Client: Which surface of my target, an iron-sulfur cluster assembly accessory protein from a Gammaproteobacteria bacterium, does this antibody Fv cover?

Target: MLTITADAAAFIRQSAEQGNAQGLSLRVAAQRKESGEIEYAIGFDEATDDDIEFKTADVKVIVSPVYADLLQNCVMDYAEITPGERRIIFMNPNDPAYVPPTNVSGDVPQK

Starting Fv: VH: EVQLVESGGGLVQPGGSLRLSCAASGYTLTDAIIHWVRQAPGKGLEWVARVDNATGTTSYNQKFKGRFTLSVDNSKNTAYLQMNSLRAEDTAVYYCARYGLYWWGQGTLVTVSS VL: DIQMTQSPSSLSASVGDRVTITCRSSQSLEPVPDINLLHWYQQKPGKAPKLLIYTADNLLSGVPSRFSGSGSGTDFTLTISSLQPEDFATYFCSQDYNFPFTFGQGTKVEIK

Computed backbone of the complex, before any changes:
């Protein structure tokens, strides 16, 4: 299952308020590129009948069965990747671009 | 709607082989990660293996080392569990699952007995 | 392998009772602060398991609010605040922190 951190949830709630989207769910989408790497997209949307709907860190989230497996054990965070700049990141063991810390085995996400 | 239907279970003698199928409908398995989990009658759950169909990466429970093999046929939208050198203790209901262990099939019974 | 130990193995309860099930892992399941790769399943006879709670404390949509999960690291709890007739089942914890994925032995909740 996809999860989000408290920092990401706070950013998402603020973004929904600023964009007048408080009544919508966070859609997290994923697609594999030809390289095998995963491309992510996020936005506010209404759920469809087939979406997986869940609540994590008090945020309503929807994912589609088309790409849900790509997000297994993925953690969405809002983190500082350069000094003074925070952005949404995906710690995803299914993504070849993600390099976990040492001592990780299986599909465990790492910061 | 995601649907997974296992088949190919049945009675087999010790030392025999059996191939289980996990037929998917509603959605393609192209980017799926398919797991197999088994449950002996009246017992707990045991994870068998998984295959990431997009990358071909597999992970097996070492308990079954060399006896079980996963594959996927995208043209039939079906995952397979090939089981060889079967033993009485392999008697169980076998489930396939997607999105970790969120979507489950109904299971197929394998009985290994003389 | 990560061992998952549930307690109790079975319990008898009446409709309306508060039920508490514990799960202990042989090592920490917390790779990221506040995210624990511990999940709770419900299984009724002749049926596949159904995911109730993922990552220790997140309820799936459609799971009644009487179910709750808590804990971190190695010690986790599933609570049913007011047991209903449809809740009589076997409950499993699981981890997907490391391969092989492992389950607790199960807790059977029976009618008293």
């Amino acid at each position: 299952m996809l999860t989000i951190t408290a920092d990401a949830a706070a950013f998402i709630r603020q973004s929904a308020e600023q964009g007048n989207a408080q009544g919508l769910s966070l859609r997290v989408a994923a697609q594999r590129k030809e390289s095998g790497e995963i491309e992510y997209a996020i936005g506010f949307d209404e759920a469809t009948d087939d979406d997986i709907e869940f609540k994590t860190a008090d945020v309503k989230v929807i994912v589609s069965p088309v790409y849900a497996d790509l997000l297994q054990n993925c953690v969405m965070d809002y983190a500082e990747i350069t000094p003074g700049e925070r952005r949404i990141i995906f710690m995803n063991p299914n993504d070849p671009a993600y390099v976990p810390p040492t001592n990780v085995s299986g599909d465990v996400p790492q910061k | 709607e995601v649907q997974l239907v296992e088949s190919g279970g049945g009675l087999v003698q010790p030392g025999g082989s059996l191939r289980l199928s996990c037929a998917a409908s509603g959605y393609t398995l192209t980017d799926a990660i398919i797991h197999w989990v088994r449950q002996a009658p009246g017992k707990g759950l045991e994870w068998v293996a998984r295959v990431d169909n997009a990358t071909g990466t597999t992970s097996y429970n070492q308990k079954f080392k060399g006896r079980f093999t996963l594959s996927v046929d995208n043209s039939k939208n079906t995952a397979y569990l090939q089981m060889n050198s079967l033993r009485a203790e392999d008697t169980a209901v076998y489930y396939c699952a997607r999105y970790g262990l969120y979507w489950w099939g109904q299971g197929t019974l394998v009985t290994v007995s003389s | 392998d990560i061992q998952m130990t549930q307690s109790p193995s079975s319990l008898s309860a009446s409709v309306g009772d508060r039920v508490t099930i514990t799960c202990r892992s042989s090592q920490s399941l917390e790779p990221v602060p506040d995210i624990n790769l511990l999940h709770w399943y419900q299984q009724k006879p002749g049926k596949a398991p159904k995911l109730l709670i993922y990552t220790a404390d997140n309820l799936l949509s459609g799971v009644p609010s009487r179910f709750s999960g808590s804990g971190s690291g190695t010690d986790f709890t599933l609570t049913i605040s007011s047991l209903q007739p449809e809740d009589f089942a076997t409950y499993f914890c699981s981890q997907d922190y490391n391969f092989p994925f492992t389950f607790g032995q199960g807790t059977k909740v029976e009618i008293k």

Consultant: It covers the stretch from Pro65 to Asn73, which includes a short helix, along with the N-terminus, neighboring strands and part of the C-terminal tail. Every structure and effect we discuss is computed, not measured. H: and L: mark the binder's heavy and light chains, each numbered sequentially; target residues have no prefix.

Client: What happens with H:Asp31 to Asn, H:Ala54 to Gly, L:Asp57 to Ser and L:Tyr97 to Arg together?

Consultant: The predicted effect is positive, making this candidate the current lead. H:Asn31 keeps the contact with Leu70 and adds a hydrogen bond to Val66's backbone. L:Arg97 bonds to the backbone of Asp107, where tyrosine only skimmed the tail. H:Gly54 loses most contact with Arg32, and L:57 stays off the target. This comparison cannot apportion the credit.

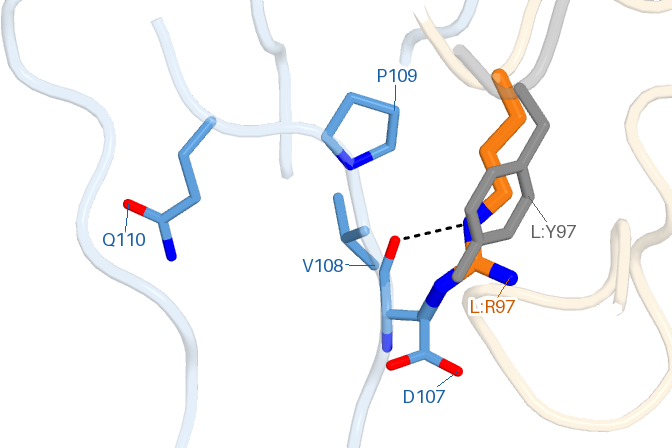
L:Tyr97 to Arg beside Asp107, Val108 and Pro109, with the old side chain gray, the new one orange and target residues blue. Dashes in these pictures mark polar contacts in a single prediction; the discussion ignores those that don't recur across predictions.

Client: And L:Asn58 to Asp?

Consultant: That gives a better predicted binder and becomes the current lead. Either residue only grazes Lys55 and Thr56, and some contacts with Asn73 disappear elsewhere. Attraction between the new negative charge and Lys55 may help, though no salt bridge appears.

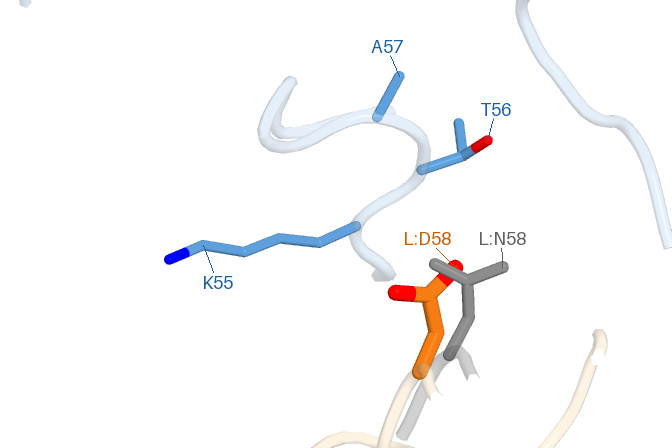
L:Asn58 to Asp near Lys55 and Thr56.

Client: How about L:Phe101 to Ser?

Consultant: It is predicted to be harmful. The CDR-L3 phenylalanine only brushes Gln72, but with serine that contact goes, as does L:Asp96's backbone hydrogen bond to Asn73. The ring may support the loop's shape, so we keep it.

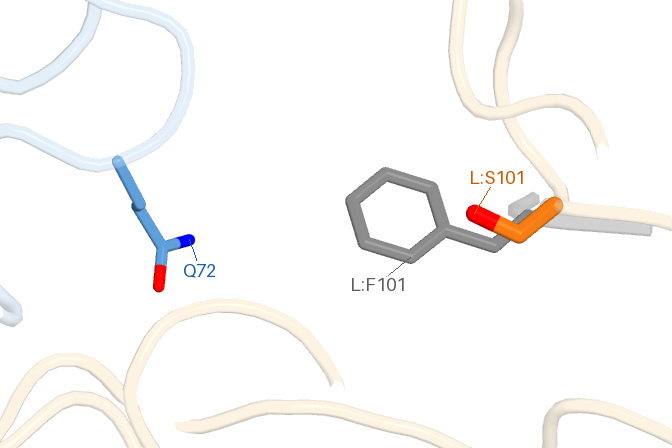
L:Phe101 to Ser beside Gln72.

Client: What does L:Asp96 to Pro do?

Consultant: The predicted effect is strongly negative. The backbone hydrogen bond to Asn73 survives, so the contacts offer little explanation. Proline removes a charge and constrains the backbone, and either could matter in CDR-L3.

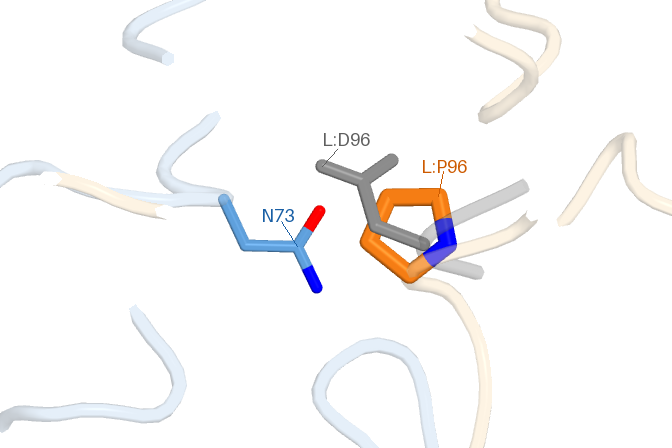
L:Asp96 to Pro beside Asn73.

Client: Suppose we combine H:Ala32 to Asn, L:Tyr54 to Glu, L:Asp58 to His and L:Asp96 to Gly?

Consultant: We get a much poorer predicted binder, in a shifted position. Framework residue L:Tyr54 lies against Met1 and Phe54 and bonds to Lys55's backbone; glutamate engages only Met1, which L:His58 also contacts. L:Gly96 loses the Asn73 bond, H:32 remains marginal, and H:Tyr27 lets go of Asp50. No single replacement can be blamed.

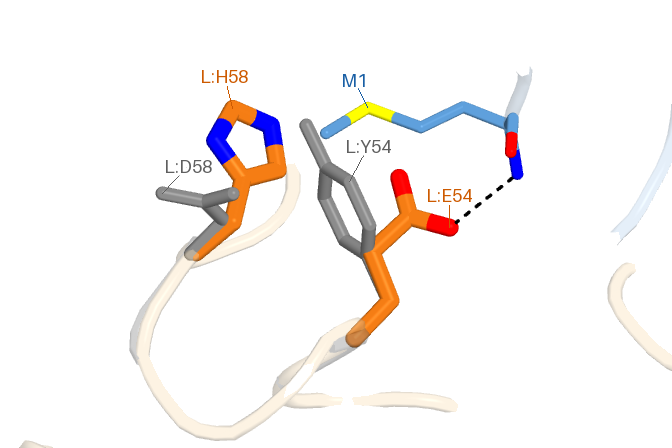
L:Tyr54 to Glu and L:Asp58 to His near Met1, with the two binders superimposed.

Client: What about H:Ala32 to Ser, H:Thr55 to Tyr, H:Tyr99 to His and L:Ile35 to Trp?

Consultant: The set is predicted to be very harmful, leaving no reliable binding arrangement to inspect. In the current lead, H:Tyr99 of CDR-H3 nestles among Met1, Ile52, Ala68 and Gln72 and hydrogen bonds to Leu2's backbone and to Asp69. Histidine may fill that space poorly. Larger rings could also crowd Arg32 at H:55, or Thr3, Thr5 and Val75 at L:35.

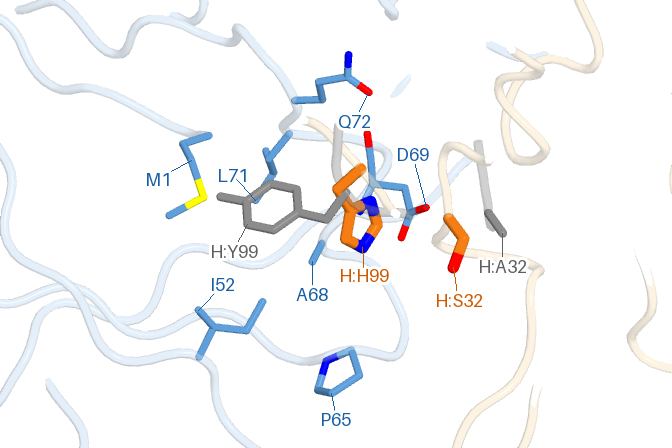
H:Tyr99 to His and H:Ala32 to Ser, overlaid on the earlier complex near Met1, Ile52, Asp69 and Gln72.

Client: And H:Tyr27 to Arg, H:Ile33 to Leu, H:Tyr99 to Val and L:Phe101 to Val?

Consultant: This candidate is a far poorer predicted binder, and its placement is uncertain. It gives up aromatic rings at H:99, L:101 and H:27, where tyrosine bonds to Asp50 and rests on Pro65 and Val66. It also alters H:33, which holds Asp69. Any of these could contribute.

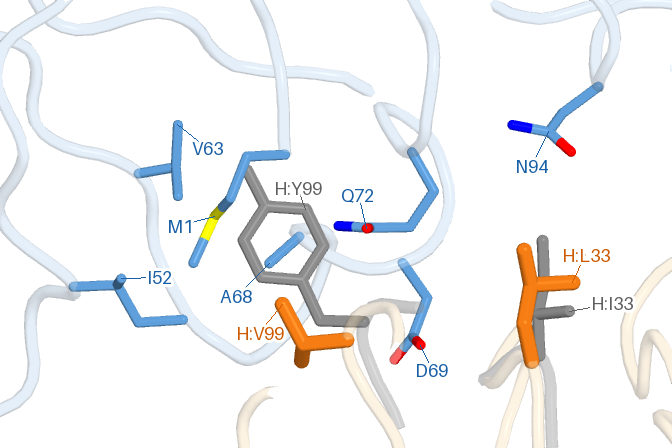
H:Tyr99 to Val and H:Ile33 to Leu near Ile52, Asp69, Gln72 and Asn94.

Client: What about H:Tyr99 to Arg alone?

Consultant: The predicted effect is strongly negative, with no dependable model of the complex. Replacing this tyrosine is therefore enough to unsettle the interface. A flexible, charged side chain probably cannot match a flat ring against the nonpolar Met1, Ile52 and Ala68.

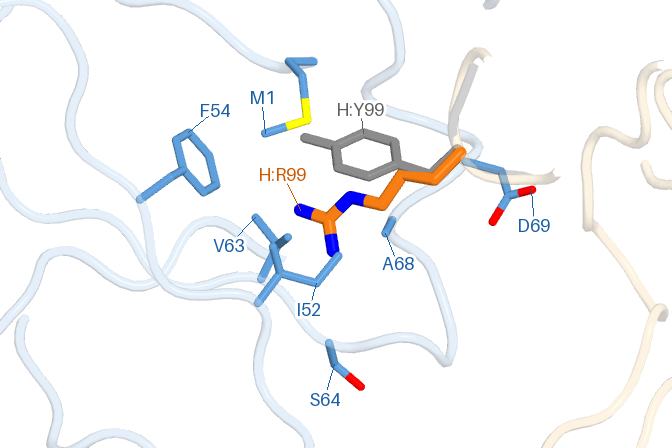
H:Tyr99 to Arg, overlaid on the earlier complex near Met1, Ile52, Ala68 and Asp69.

Client: How does H:Asn31 to Phe fare?

Consultant: It is predicted to be very harmful. The ring spreads across Arg32, Val66, Tyr67 and Leu70, but the hydrogen bond to Val66's backbone goes. Broader contact is no guarantee: a rigid ring may sit awkwardly at this CDR-H1 position.

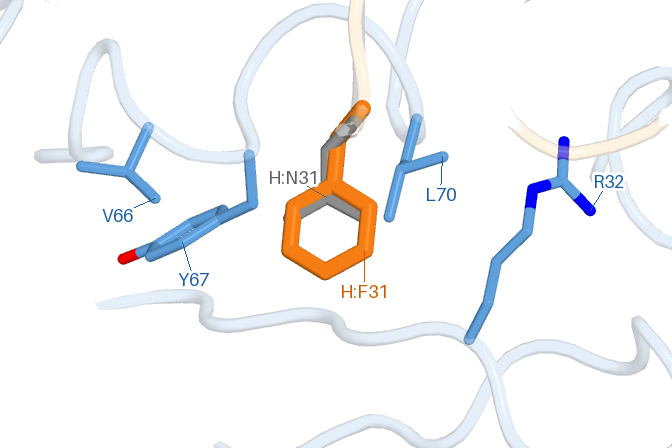
H:Asn31 to Phe among Arg32, Val66, Tyr67 and Leu70.

Client: Take H:Gly54 to Glu, H:Tyr99 to Val, L:Leu37 to Tyr and L:Leu60 to Val.

Consultant: Together they make a much poorer predicted binder. The Fv moves, none of the new residues holds a stable contact, and H:Tyr27 leaves Asp50 and Pro65. I suspect the loss of H:Tyr99, since the other replaced residues had only faint contacts, but it is not isolated here.

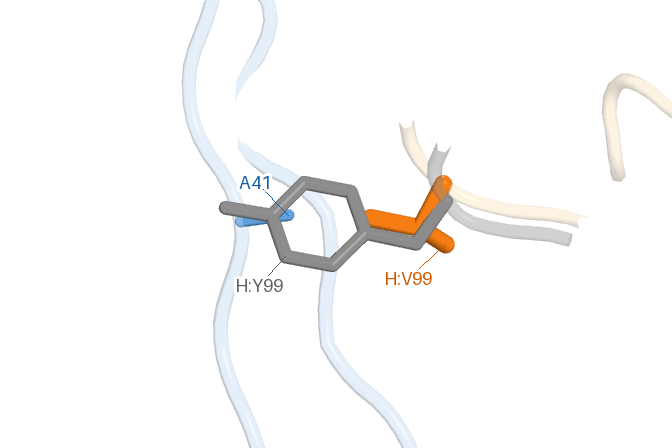
H:Tyr99 to Val near Ala41, with the two binders superimposed.

Client: What follows from H:Tyr99 to Trp, H:Gly100 to Pro, L:Ile35 to Asn and L:Asp58 to Thr?

Consultant: A large negative predicted effect, and no trustworthy placement. Tryptophan is aromatic but bulkier and lacks tyrosine's hydroxyl. Proline may disturb the backbone through which H:Gly100 bonds to Gln72. The light chain also loses a nonpolar side chain by Val75 and a charge near Lys55, so the causes are entangled.

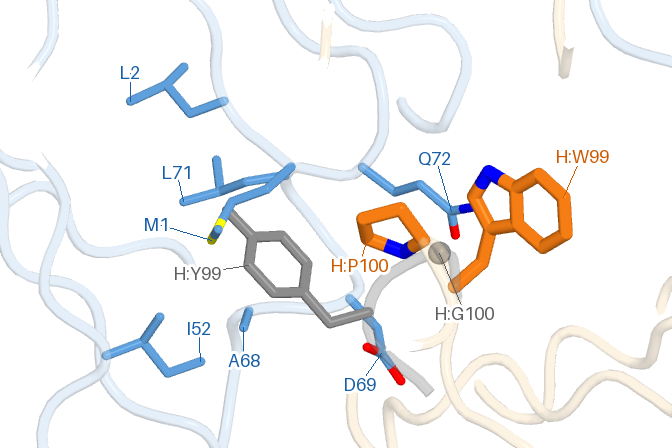
H:Tyr99 to Trp and H:Gly100 to Pro near Met1, Leu2, Asp69 and Gln72.

Client: And H:Thr57 to Ala?

Consultant: It is predicted to be helpful, and this candidate becomes the current lead. Neither residue has lasting contact with the target, so the interface does not explain the gain. An indirect effect on CDR-H2 is possible.

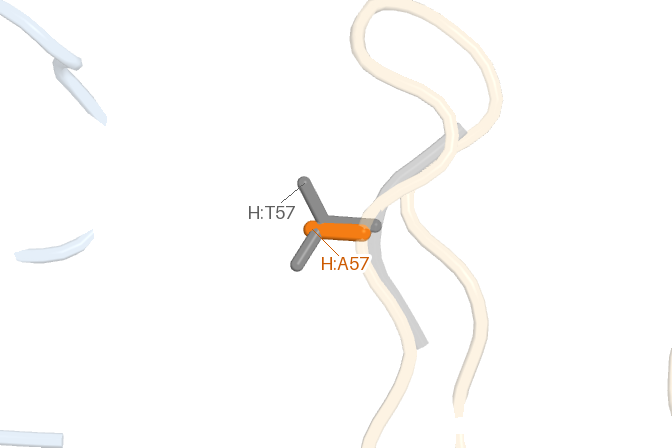
H:Thr57 to Ala, with no target residue close enough to be drawn.

Client: What if we change H:Asn31 to Asp?

Consultant: Restoring the starting residue gives a much poorer predicted binder. Contact with Leu70 remains, but the Val66 bond vanishes. Aspartate cannot donate a hydrogen bond to a backbone carbonyl as asparagine can, and its charge may be unwelcome near Leu70 and Asp69. This suggests H:Asn31 contributes to the first candidate's gain.

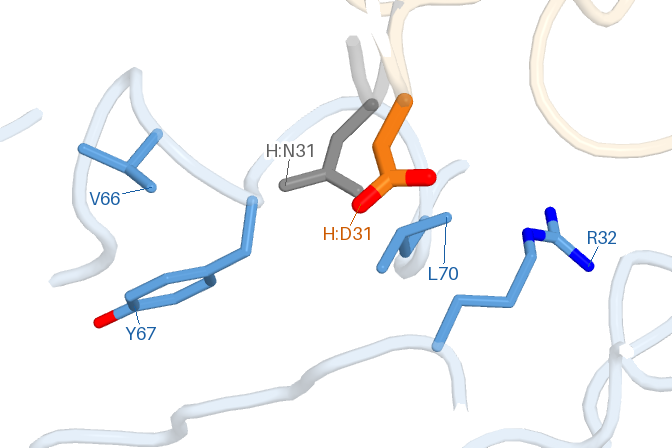
H:Asn31 to Asp near Arg32, Val66, Tyr67 and Leu70.

Client: How about L:Thr55 to Val?

Consultant: Its predicted effect is strongly negative. Valine sits more snugly against Thr3, and new hydrogen bonds form elsewhere, but neighboring L:Tyr54 loses its bond to Lys55's backbone. The two side chains are similar in size, so threonine's hydroxyl may help organize this part of CDR-L2.

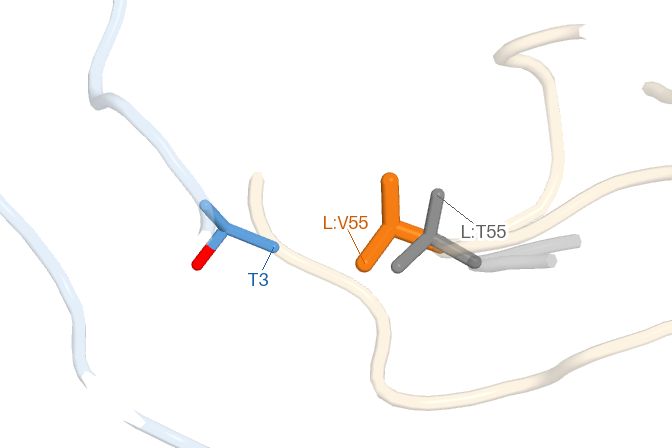
L:Thr55 to Val beside Thr3.

Client: And H:Asn31 to Met?

Consultant: That is predicted to be harmless, with about the same result, and the current lead stays. Methionine gives up the Val66 bond but lies against Gln31, Val66, Tyr67 and Leu70. The bond thus seems dispensable if a neutral, flexible side chain adapts to the surface, as charged aspartate and rigid phenylalanine apparently cannot.

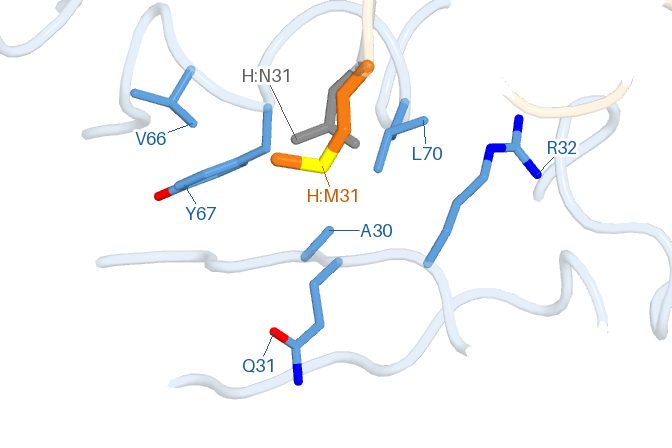
H:Asn31 to Met among Gln31, Val66, Tyr67 and Leu70.

Client: What does H:Gly100 to Leu do?

Consultant: It yields a far poorer predicted binder. The backbone bond to Gln72 persists and leucine adds contact with Gln72 and Asn73, so no lost interaction explains it. CDR-H3 may need glycine's backbone freedom, or a greasy side chain may suit these polar neighbors poorly.

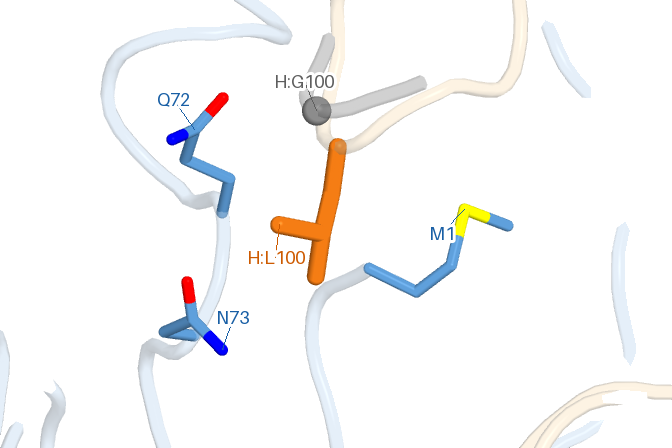
H:Gly100 to Leu near Met1, Gln72 and Asn73.

Client: Which design comes out best overall?

Consultant: The current lead, a far better predicted binder than the start, with a confidently modelled interface. It carries H:Asp31 to Asn, H:Ala54 to Gly, H:Thr57 to Ala, L:Asp57 to Ser, L:Asn58 to Asp and L:Tyr97 to Arg, although L:Arg97's bond to Asp107 is absent from the final model.

Final Fv: VH: EVQLVESGGGLVQPGGSLRLSCAASGYTLTNAIIHWVRQAPGKGLEWVARVDNGTGATSYNQKFKGRFTLSVDNSKNTAYLQMNSLRAEDTAVYYCARYGLYWWGQGTLVTVSS VL: DIQMTQSPSSLSASVGDRVTITCRSSQSLEPVPDINLLHWYQQKPGKAPKLLIYTASDLLSGVPSRFSGSGSGTDFTLTISSLQPEDFATYFCSQDRNFPFTFGQGTKVEIK

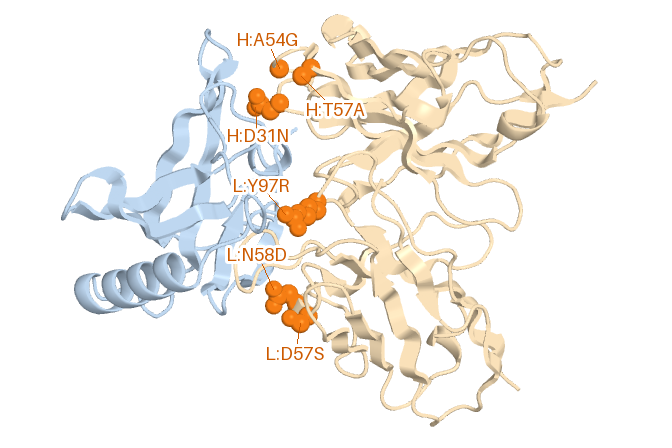
The whole final complex, with the target pale blue, the binder pale orange and side chains that differ from the start as orange spheres.

Client: So what does this target want from a binder?

Consultant: The predictions favor tyrosine at H:99, among Met1, Ile52, Ala68 and Gln72, followed by glycine at H:100. Around that center, H:Arg98 pairs with Asp69, H:Trp103 covers Ile52 and Pro65, H:Tyr27 bonds to Asp50, H:Asp52 pairs with Arg32, and L:Tyr54 covers Met1 and Phe54, though none of these is tested alone.

They also favor neutral asparagine or methionine at H:31, alanine at H:57, threonine at L:55, aspartate at L:58 and L:96, and phenylalanine at L:101. They argue against replacing H:Tyr99, putting aspartate or phenylalanine at H:31, introducing proline at L:96, or adding hydrophobic contact at H:100 and L:55.